Sequence changes and predicted binding in an antibody Fv against bacterial ribosomal protein bL21

The target is bL21, a protein of the large subunit of the bacterial ribosome; the sequence used here may represent one domain of it. The binder is an antibody Fv, made of a heavy-chain variable domain (HC) and a light-chain variable domain (LC). Residues are numbered sequentially along each chain as shown, not by an antibody numbering scheme.

Target sequence: MYAVINFKGHQYKVKEGDKFVVNRLETEEGKNLTVKEVLMTFDEAETDIKVGHPFVEGGKVELKVLSHRLGDKIRVFKMKAKKRYMRNKGHRQNETVVEVVKIG

Starting Fv: VH: DVQLVESGGGLVQPGGSRKLSCAASGFDFEYSAFHWVRQAPEKGLEWVAYILQGGILKYYADTVKGRFTISRDNPKNTLFLQMTSLRSEDTAMYYCARGAEIGGRVKGYMDVWGAGTTVTVSS VL: DIQLTQSPASLAVSLGQRVTISCRASESLYYNGKNLLQWYQQKPGQPPKLLIYAASNLASGVPARFSGSGSGTDFSLNIHPVEEDDIAMYFCQQSLNQKRTFGGGTKLEIK

Predicted structure:
């Protein structure tokens, strides 16, 4: 069973056991949360696809928070007003790793 | 009235690019899935690409994968096909078609078709 | 990919006759109680029009003289009685795979 969910402004195609990274959540490590914004569900063969208007009625995906971390370092260029100069700056996103524990 | 209108066809050189549009009216575009289907002169139908509601799930025929990109702009009720690296065998009438849905389930058939737009790839 | 083989490639019949067009799939199209096979009509100079979905269901507005049958890998479109308005190409199409495929088409002419 797969689902497409809307979670924190992004869409994810997920199945049970999948792990994926999102921006840092407030939910503590080891706790679960429920996503009800389920856009689609479908079988592994992708033959029977159920779609929501906008969300599949009764659809839910249960996520487990596995860990919180700092992501990979990236370069951030800050453009400032003409009286300032461009800065080259390292940045890391606060991230949460979640696991899909149940669909439905 | 439910209607689909393709545009953006024309003559293009081999290796060139072209973006097709399909404007939809008379139904809720954002809750529909869409196909591109093409037909070479005096030939049969060839399915090209498919995009589901929300735009996450996309599928392509092997003959166009890596060269063509299907996309949608739901606020504008418009479907697109971006074509690159065009070849003479891409010469065809291009149709957009609505994928049917009944009872919240995607159906495998195309219940509404546009009149098509012609792309001719010629040197 | 699922291949669909239509036969015949073309035929000509008299008005009022029965036409049977065959579509054979390279694998079974049966899924969850349904056969995922469609039929389309394309009249000269027009886009395709849906006739039959799920092997045997008439699309809205399609005359009852069209019918579909078959299961698994073998399917038929039947037209009886044939009318002049039926001059067209006919295509089968599978939806078991999200990568849709069409049959090669059958041209129907009137003698």
């Amino acid at each position: 069973m797969y689902a497409v969910i809307n979670f924190k402004g992004h869409q994810y195609k997920v199945k049970e056991g999948d792990k994926f990274v999102v921006n840092r959540l407030e939910t503590e490590e080891g706790k679960n949360l429920t996503v009800k914004e389920v856009l689609m569900t479908f079988d592994e063969a992708e033959t029977d696809i159920k779609v929501g208007h906008p969300f599949v009625e009764g659809g839910k995906v249960e996520l487990k928070v596995l860990s919180h971390r700092l992501g990979d370092k990236i370069r951030v260029f800050k453009m400032k007003a003409k009286k300032r100069y461009m800065r080259n700056k390292g940045h890391r996103q606060n991230e949460t790793v979640v696991e899909v524990v149940k669909i439905g | 009235d439910v209607q689909l209108v393709e545009s953006g066809g024309g003559l293009v050189q081999p290796g060139g690019s072209r973006k097709l549009s399909c404007a939809a009216s008379g139904f809720d575009f954002e809750y529909s899935a869409f196909h591109w289907v093409r037909q070479a002169p005096e030939k049969g139908l060839e399915w090209v690409a498919y995009i589901l509601q929300g735009g996450i799930l996309k599928y392509y025929a092997d003959t166009v994968k890596g060269r063509f990109t299907i996309s949608r702009d739901n606020p504008k009720n418009t479907l697109f096909l971006q074509m690159t690296s065009l070849r003479s065998e891409d010469t065809a009438m291009y149709y957009c078609a609505r994928g049917a849905e009944i009872g919240g389930r995607v159906k495998g058939y195309m219940d509404v078709w546009g009149a098509g737009t012609t792309v001719t790839v010629s040197s | 990919d699922i291949q669909l083989t239509q036969s015949p490639a073309s035929l000509a019949v008299s008005l009022g006759q029965r036409v049977t067009i065959s579509c054979r799939a390279s694998e079974s199209l049966y899924y969850n109680g349904k056969n995922l096979l469609q039929w389309y009509q394309q009249k000269p100079g027009q886009p395709p029009k849906l006739l039959i979905y799920a092997a045997s269901n008439l699309a809205s507005g399609v005359p009852a003289r069209f019918s579909g049958s078959g299961s698994g890998t073998d399917f038929s479109l039947n037209i009886h009685p044939v009318e002049e308005d039926d001059i067209a190409m006919y295509f089968c199409q599978q939806s078991l795979n999200q990568k849709r495929t069409f049959g090669g088409g059958t041209k129907l002419e009137i003698k």

The site combines a largely nonpolar strand surface with polar, charged loops. Target residues V4, Q11, K13, L39, M40, F42, I49, K50 and V51 lie in strands, while E46, T47, D48, H53 and P54 lie in loops. In the starting Fv, CDR-H2 covers much of the strand surface through HC L52, Q53, I56 and L57, and HC Y59 hydrogen-bonds to target E46. In CDR-H3, HC R105 forms a salt bridge with target D48, and HC G104 and V106 make backbone-to-backbone hydrogen bonds with target V51 and I49. HC Y31 rests against target H53 and P54. The light chain contributes at the edge, mainly through LC Y31, L96 and Q98.

All structures and all changes in binding described here are computed, not measured. Each candidate is compared with the reference, the best design found up to that point, which is at first the starting Fv.

One candidate combines the mutations HC R105→G and LC Y31→M. In the reference, HC R105 pairs with target D48 but also sits near the like-charged K50, while LC Y31 hydrogen-bonds to target D43 and touches T47 and D48. The pair is predicted to weaken binding, and the reference is kept. The modelled complex is too uncertain for new contacts to be read. Glycine has no side chain to replace the salt bridge, which probably contributes, though the two mutations are not separated.

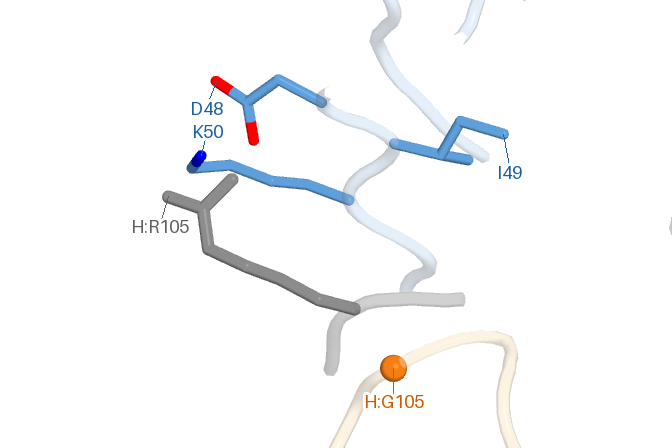
Close-up of HC R105→G, with the old side chain in gray, the new residue in orange and target residues D48, I49 and K50 in blue. In every panel, a dashed line is a polar contact in that particular model; the discussion ignores those that don't recur across predictions.

The next candidate carries HC L57→F and HC Y59→D, both in CDR-H2. HC L57 lies against target K13, M40 and F42, and HC Y59 contacts E46 and hydrogen-bonds to it. The candidate scores far below the reference, which stays unchanged. Its placement on the target is again too uncertain to describe. A likely factor is the negative charge of aspartate facing the negative E46, but the share of each mutation is unknown.

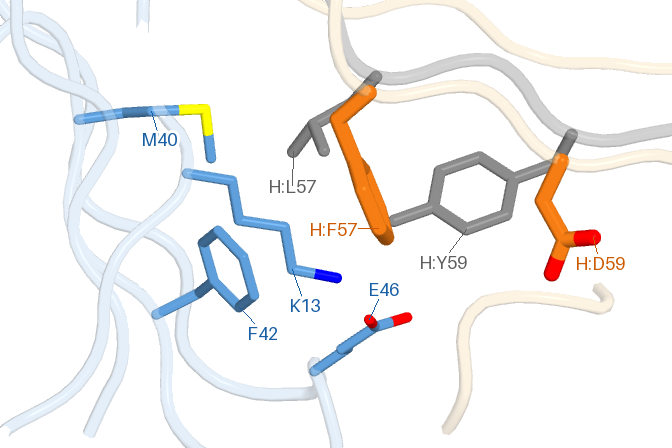
Close-up of HC L57→F and Y59→D, with target residues K13, M40, F42 and E46.

HC L52→K is a single mutation in CDR-H2, where the leucine contacts target M40 and I49. Predicted binding is far weaker, so L52 is retained. No reliable arrangement of the new complex is available. The probable reason is that a charged lysine is poorly suited to a place where leucine meets nonpolar side chains.

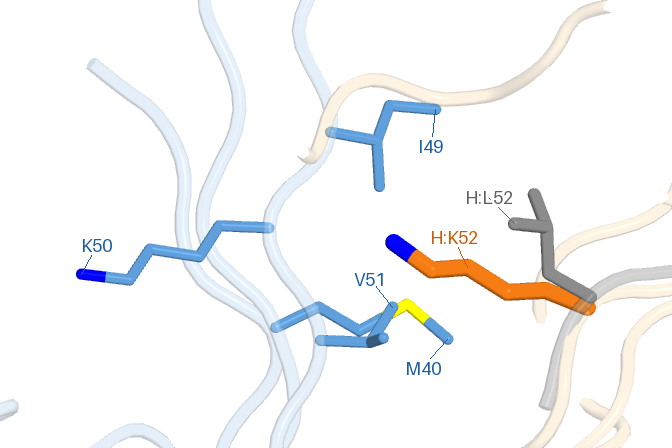
Close-up of HC L52→K, the variant laid onto the earlier design's pose, with target residues M40, I49, K50 and V51.

HC Y59→L tests position 59 alone. The tyrosine it replaces touches target E46 and hydrogen-bonds to it. This candidate is expected to be a much weaker binder, and Y59 stays in the reference. The new contacts cannot be read with confidence, but leucine's side chain cannot form a hydrogen bond, so losing the link to E46 is a plausible cause.

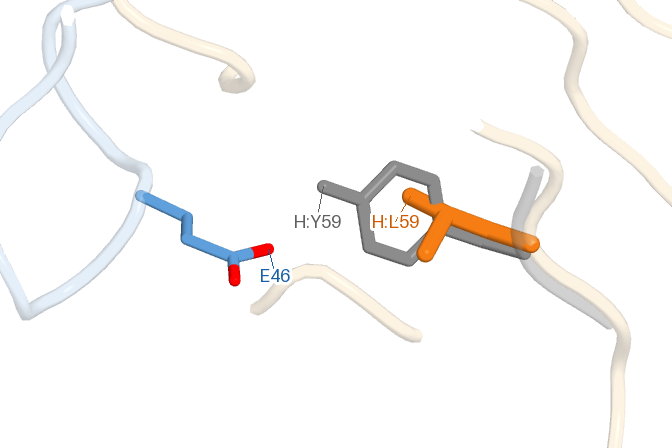
Close-up of HC Y59→L, the variant laid onto the earlier design's pose, with target residue E46.

The following candidate joins HC G54→Y in CDR-H2 with LC R100→K in CDR-L3. HC G54 only grazes target Q11, and LC R100 has no lasting contact with the target. Together they are predicted to strengthen binding, and both are carried forward into the new reference. HC Y54 now lies against target L39, whereas LC K100 still makes no lasting contact. Some neighboring contacts disappear: HC I56 with Q11, HC L57 with M40, and the LC Y31 hydrogen bond to D43. The added aromatic surface against L39 may outweigh these losses, although the mutations were not tried separately.

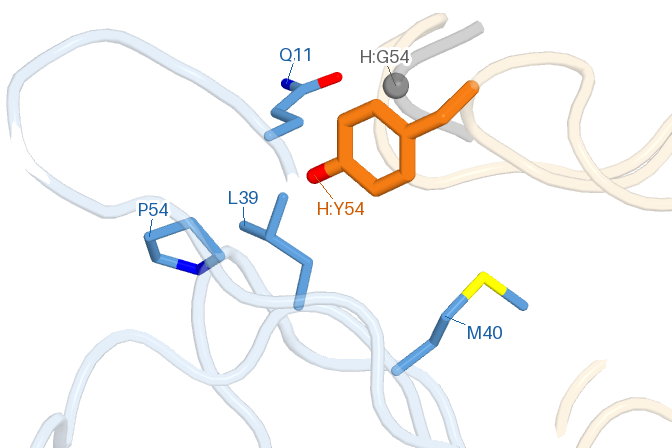
Close-up of HC G54→Y, with target residues Q11, L39, M40 and P54.

HC V106→I is then combined with LC L96→R. HC V106 touches target I49 and V51 and shares a backbone-to-backbone hydrogen bond with I49; LC L96 has no lasting contact in this reference. The candidate scores about level with the reference, which is retained. HC I106 reproduces the valine's contacts, as might be expected of a similar nonpolar residue. The backbone of LC R96 hydrogen-bonds to target T47, and LC Y31 regains its hydrogen bond to D43, yet neither brings a clear predicted gain.

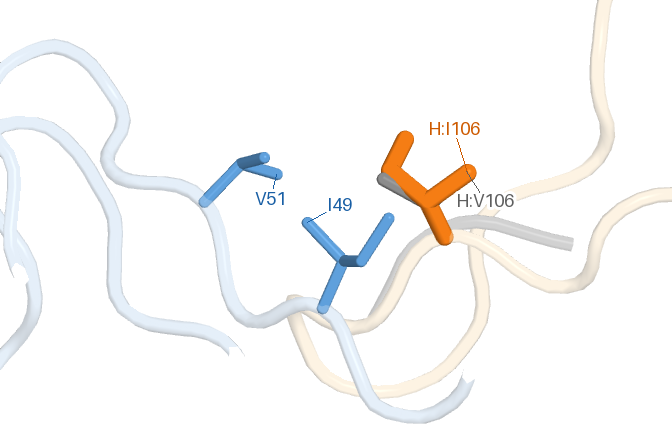
Close-up of HC V106→I, with target residues I49 and V51.

HC V106→I appears again, now with HC G108→V. The valine at 106 has the contacts just described, and HC G108 has no lasting contact with the target. Predicted binding is weaker, and neither mutation is adopted. HC I106 now only brushes target E46 and I49, while HC V108 remains without a lasting contact. HC L57 gains M40, but CDR-H3 loses the E101 hydrogen bond to H53, the G104 backbone bond with V51 and the R105 salt bridge with D48. The added bulk at 108 may disturb the loop, but this pair cannot show which mutation is responsible.

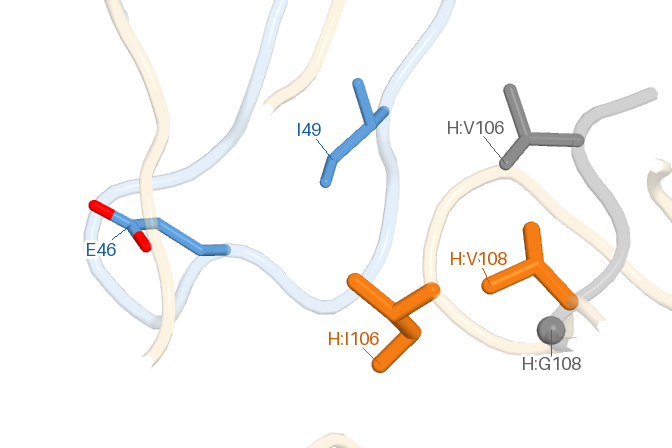
Close-up of HC V106→I and G108→V, the old binder laid onto the new pose, with target residues E46 and I49.

HC G108→V is next examined alone, replacing a glycine that does not steadily touch the target. It scores below the reference, and G108 is kept. Valine makes no lasting contact either. LC Q98 gains a side-chain hydrogen bond to the backbone of target E46, while HC Y31 loses its contact with H53. Valine is bulkier than glycine, so an indirect effect on the loop is possible, but the contacts do not establish it.

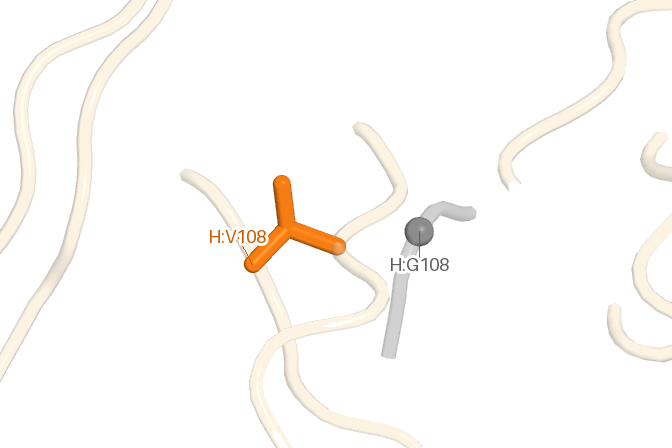
Close-up of HC G108→V, where no target residue is close enough to be drawn.

HC V106→I is also tried alone, at the residue that touches target I49 and V51 and joins I49 through its backbone. Its predicted binding is essentially unchanged, and the valine remains in the reference. Isoleucine keeps every one of these contacts, consistent with exchanging one nonpolar side chain for another.

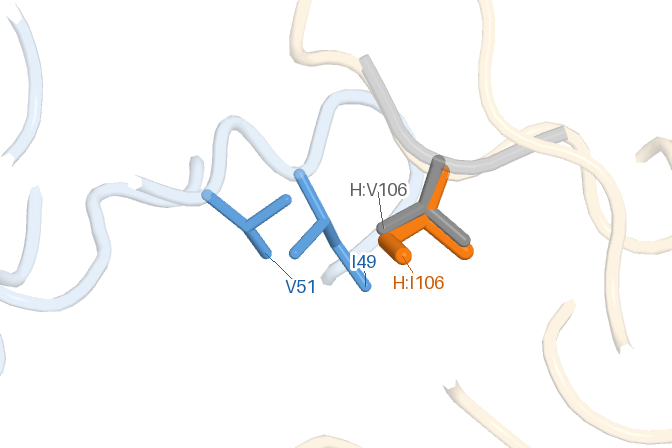
Close-up of HC V106→I, with target residues I49 and V51.

Two phenylalanines enter CDR-H2 in the next candidate, HC L57→F and HC Y59→F. HC L57 lies against target F42 and E46, and HC Y59 hydrogen-bonds to E46. The double mutant is predicted to weaken binding and is not carried forward. HC F57 reaches V4, K13, M40 and F42, while HC F59 touches E46 without the hydrogen bond. Losing that polar link may cost more than the wider nonpolar contact returns, though the effects remain combined.

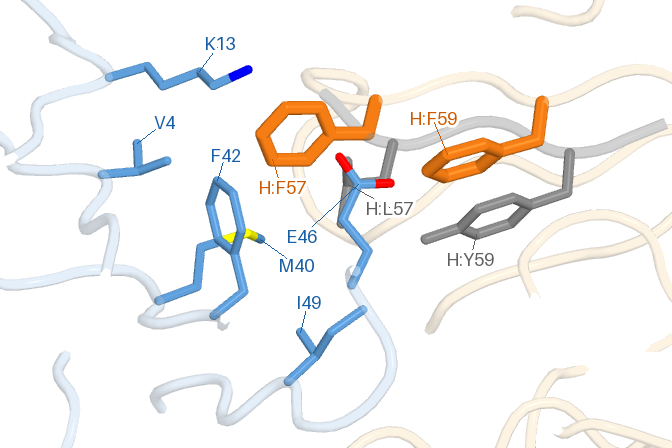
Close-up of HC L57→F and Y59→F, with target residues V4, K13, M40, F42, E46 and I49.

HC R105→D reverses a charge in CDR-H3 and is paired with LC Q98→R. HC R105 forms a salt bridge with target D48 and lies against K50 despite the like charge; the side chain of LC Q98 hydrogen-bonds to the backbone of A45. This candidate is expected to be a weaker binder, leaving the reference unchanged. HC D105 bridges to K50 and LC R98 to E46, and HC L57 and Y59 gain contacts with M40 and E46. The backbone bond between HC G104 and V51 is lost, which may help explain why new, well-matched charges do not improve the prediction.

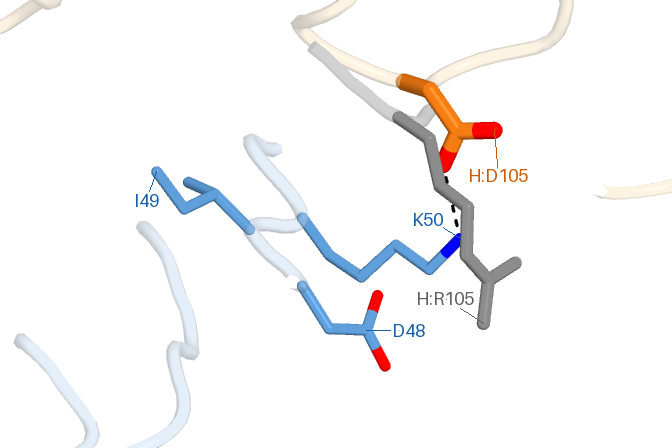
Close-up of HC R105→D, with target residues D48, I49 and K50.

HC A33→F in CDR-H1 comes together with HC Q53→P in CDR-H2. HC A33 has no lasting contact with the target, while HC Q53 lies against V51. The candidate scores above the reference, and both mutations are carried forward. HC P53 touches M40 as well as V51; HC F33 still has no lasting contact, and HC L52 loses I49. Proline's nonpolar surface suits M40 and V51, but the gain cannot be assigned to either mutation alone.

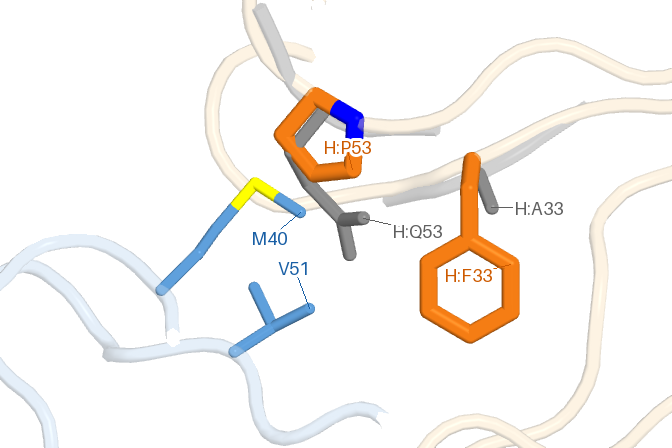
Close-up of HC Q53→P and A33→F, with target residues M40 and V51.

HC G104→Q is a single mutation in CDR-H3, at a glycine whose backbone hydrogen-bonds with that of target V51. Predicted binding is stronger, and Q104 joins the reference. The bond to V51 is preserved, while the new side chain hydrogen-bonds to the backbone of F55 and E57 and rests against V56 and E57. A polar side chain where glycine had none probably accounts for the improvement.

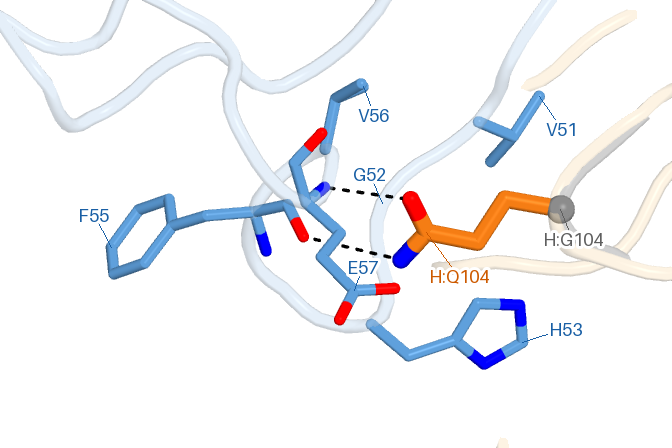
Close-up of HC G104→Q, with target residues V51, G52, H53, F55, V56 and E57.

The next pair is HC Y31→F and HC E101→D. HC Y31 contacts target H53 and P54; HC E101 touches H53 and hydrogen-bonds to it. The candidate scores far below the reference, and both original residues stay. HC F31 keeps P54 but loses H53, whereas HC D101 retains both interactions with H53. HC L52 gains I49, and the side-chain hydrogen bond of LC Q98 moves from the backbone of A45 to that of E46. These modest shifts do not explain so large a predicted loss.

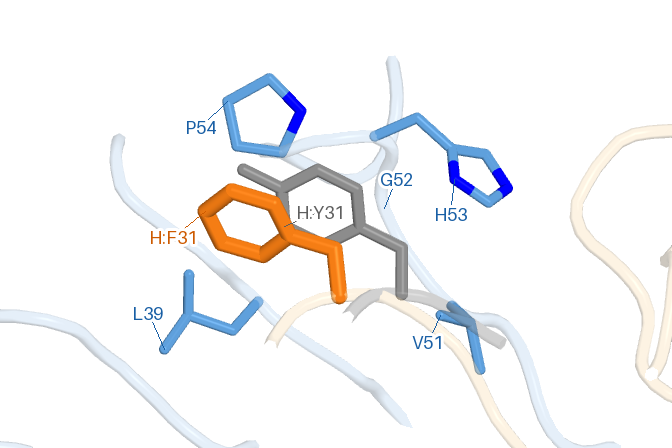
Close-up of HC Y31→F, with target residues L39, V51, G52, H53 and P54.

HC G108→V returns alongside LC S95→T, both replacing residues without lasting target contacts. The pair is predicted to weaken binding by a large margin, and the reference stands. HC V108 now skims E46 and I49, and LC T95 skims T47. Elsewhere, HC Y31 gains V51, HC Y50 gains a hydrogen bond to E46 and HC I56 gains Q11. Against this, HC E101 loses both its contact and its hydrogen bond with H53, and HC Q104 loses its bond to the backbone of F55. Extra bulk at 108 may again be unfavorable, but the contribution of T95 is unresolved.

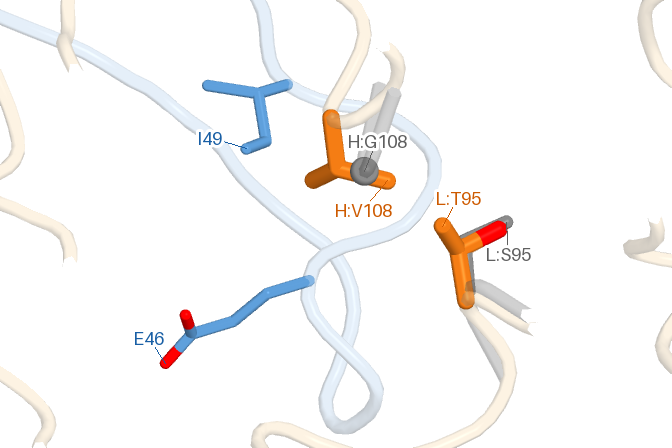
Close-up of HC G108→V and LC S95→T, the old binder laid onto the new pose, with target residues E46 and I49.

HC V106→I and LC L96→R are combined once more, now in the presence of HC Q104 and the other accepted mutations. HC V106 touches target I49 and shares its backbone bond; LC L96 has no lasting contact. This time the pair scores below the reference and is left out. HC I106 keeps the interactions with I49 and adds V51, LC R96 lightly meets T47, and HC L52 regains I49. The contacts offer no clear reason for the predicted loss.

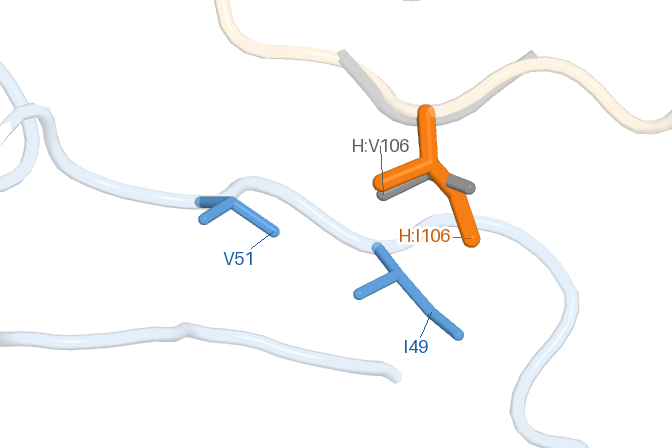
Close-up of HC V106→I, with target residues I49 and V51.

HC Y54→P is paired with HC Y59→F. HC Y54 lies against target Q11 and L39, and HC Y59 hydrogen-bonds to E46. The candidate is expected to be a far weaker binder, and neither mutation is retained. HC P54 still reaches Q11 and L39, and HC F59 touches E46 without a hydrogen bond. HC L52 gains I49, while LC Q98 loses its bond to the backbone of A45. The missing polar link at 59 is a plausible contributor, but the two mutations cannot be separated.

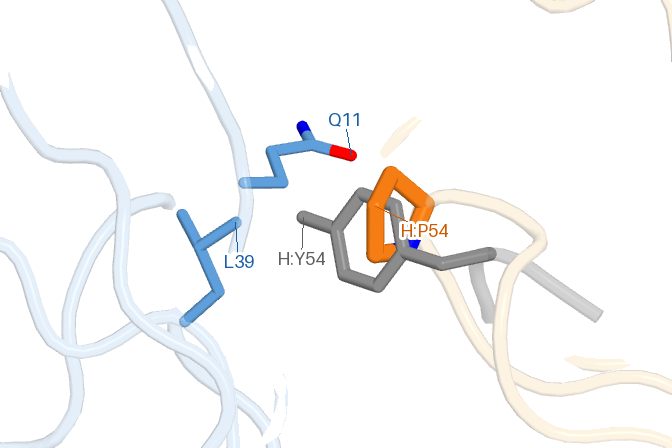
Close-up of HC Y54→P, with target residues Q11 and L39.

The best design overall is therefore the reference established with HC G104→Q. It carries HC A33→F, Q53→P, G54→Y and G104→Q, together with LC R100→K. It is predicted to bind far more strongly than the starting Fv, with moderate confidence in its modelled interface.

Final Fv: VH: DVQLVESGGGLVQPGGSRKLSCAASGFDFEYSFFHWVRQAPEKGLEWVAYILPYGILKYYADTVKGRFTISRDNPKNTLFLQMTSLRSEDTAMYYCARGAEIGQRVKGYMDVWGAGTTVTVSS VL: DIQLTQSPASLAVSLGQRVTISCRASESLYYNGKNLLQWYQQKPGQPPKLLIYAASNLASGVPARFSGSGSGTDFSLNIHPVEEDDIAMYFCQQSLNQKKTFGGGTKLEIK

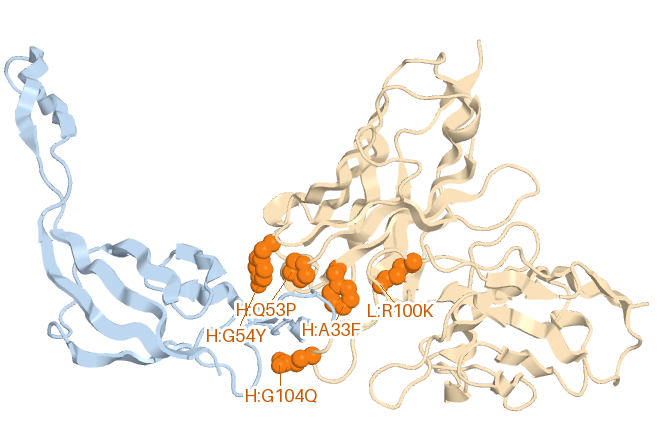
The whole final complex, with the target in pale blue, the binder in pale orange and the side chains that differ from the start shown as orange spheres.

The predictions favor a binder that matches the nonpolar strands of bL21 while keeping specific polar links to its loops. In CDR-H2, position 52 favors a nonpolar residue near M40, and lysine is best avoided. Proline at 53 and tyrosine at 54 appear in improved designs, facing M40 and V51 and reaching Q11 and L39 respectively, but neither was isolated. Tyrosine at 59 is the best-supported choice: leucine alone is strongly unfavorable, and every pair that replaces this tyrosine also loses predicted binding. A hydrogen-bonding side chain facing E46 is therefore worth preserving.

In CDR-H3, glutamine at 104 has the clearest support, since it improves the prediction alone by reaching the backbone of F55 and E57. Arginine at 105 is a sensible choice opposite D48, although its replacements were tested only in pairs. Position 106 needs a nonpolar residue beside I49; isoleucine offers no gain over valine. Glycine is preferred at 108, where valine is unfavorable even alone. Keeping HC Y31 and E101 near H53 is prudent, but their separate roles remain uncertain. On the light chain, the backbone-directed hydrogen bond of Q98 is worth keeping if possible, while no light-chain mutation has a demonstrated benefit of its own.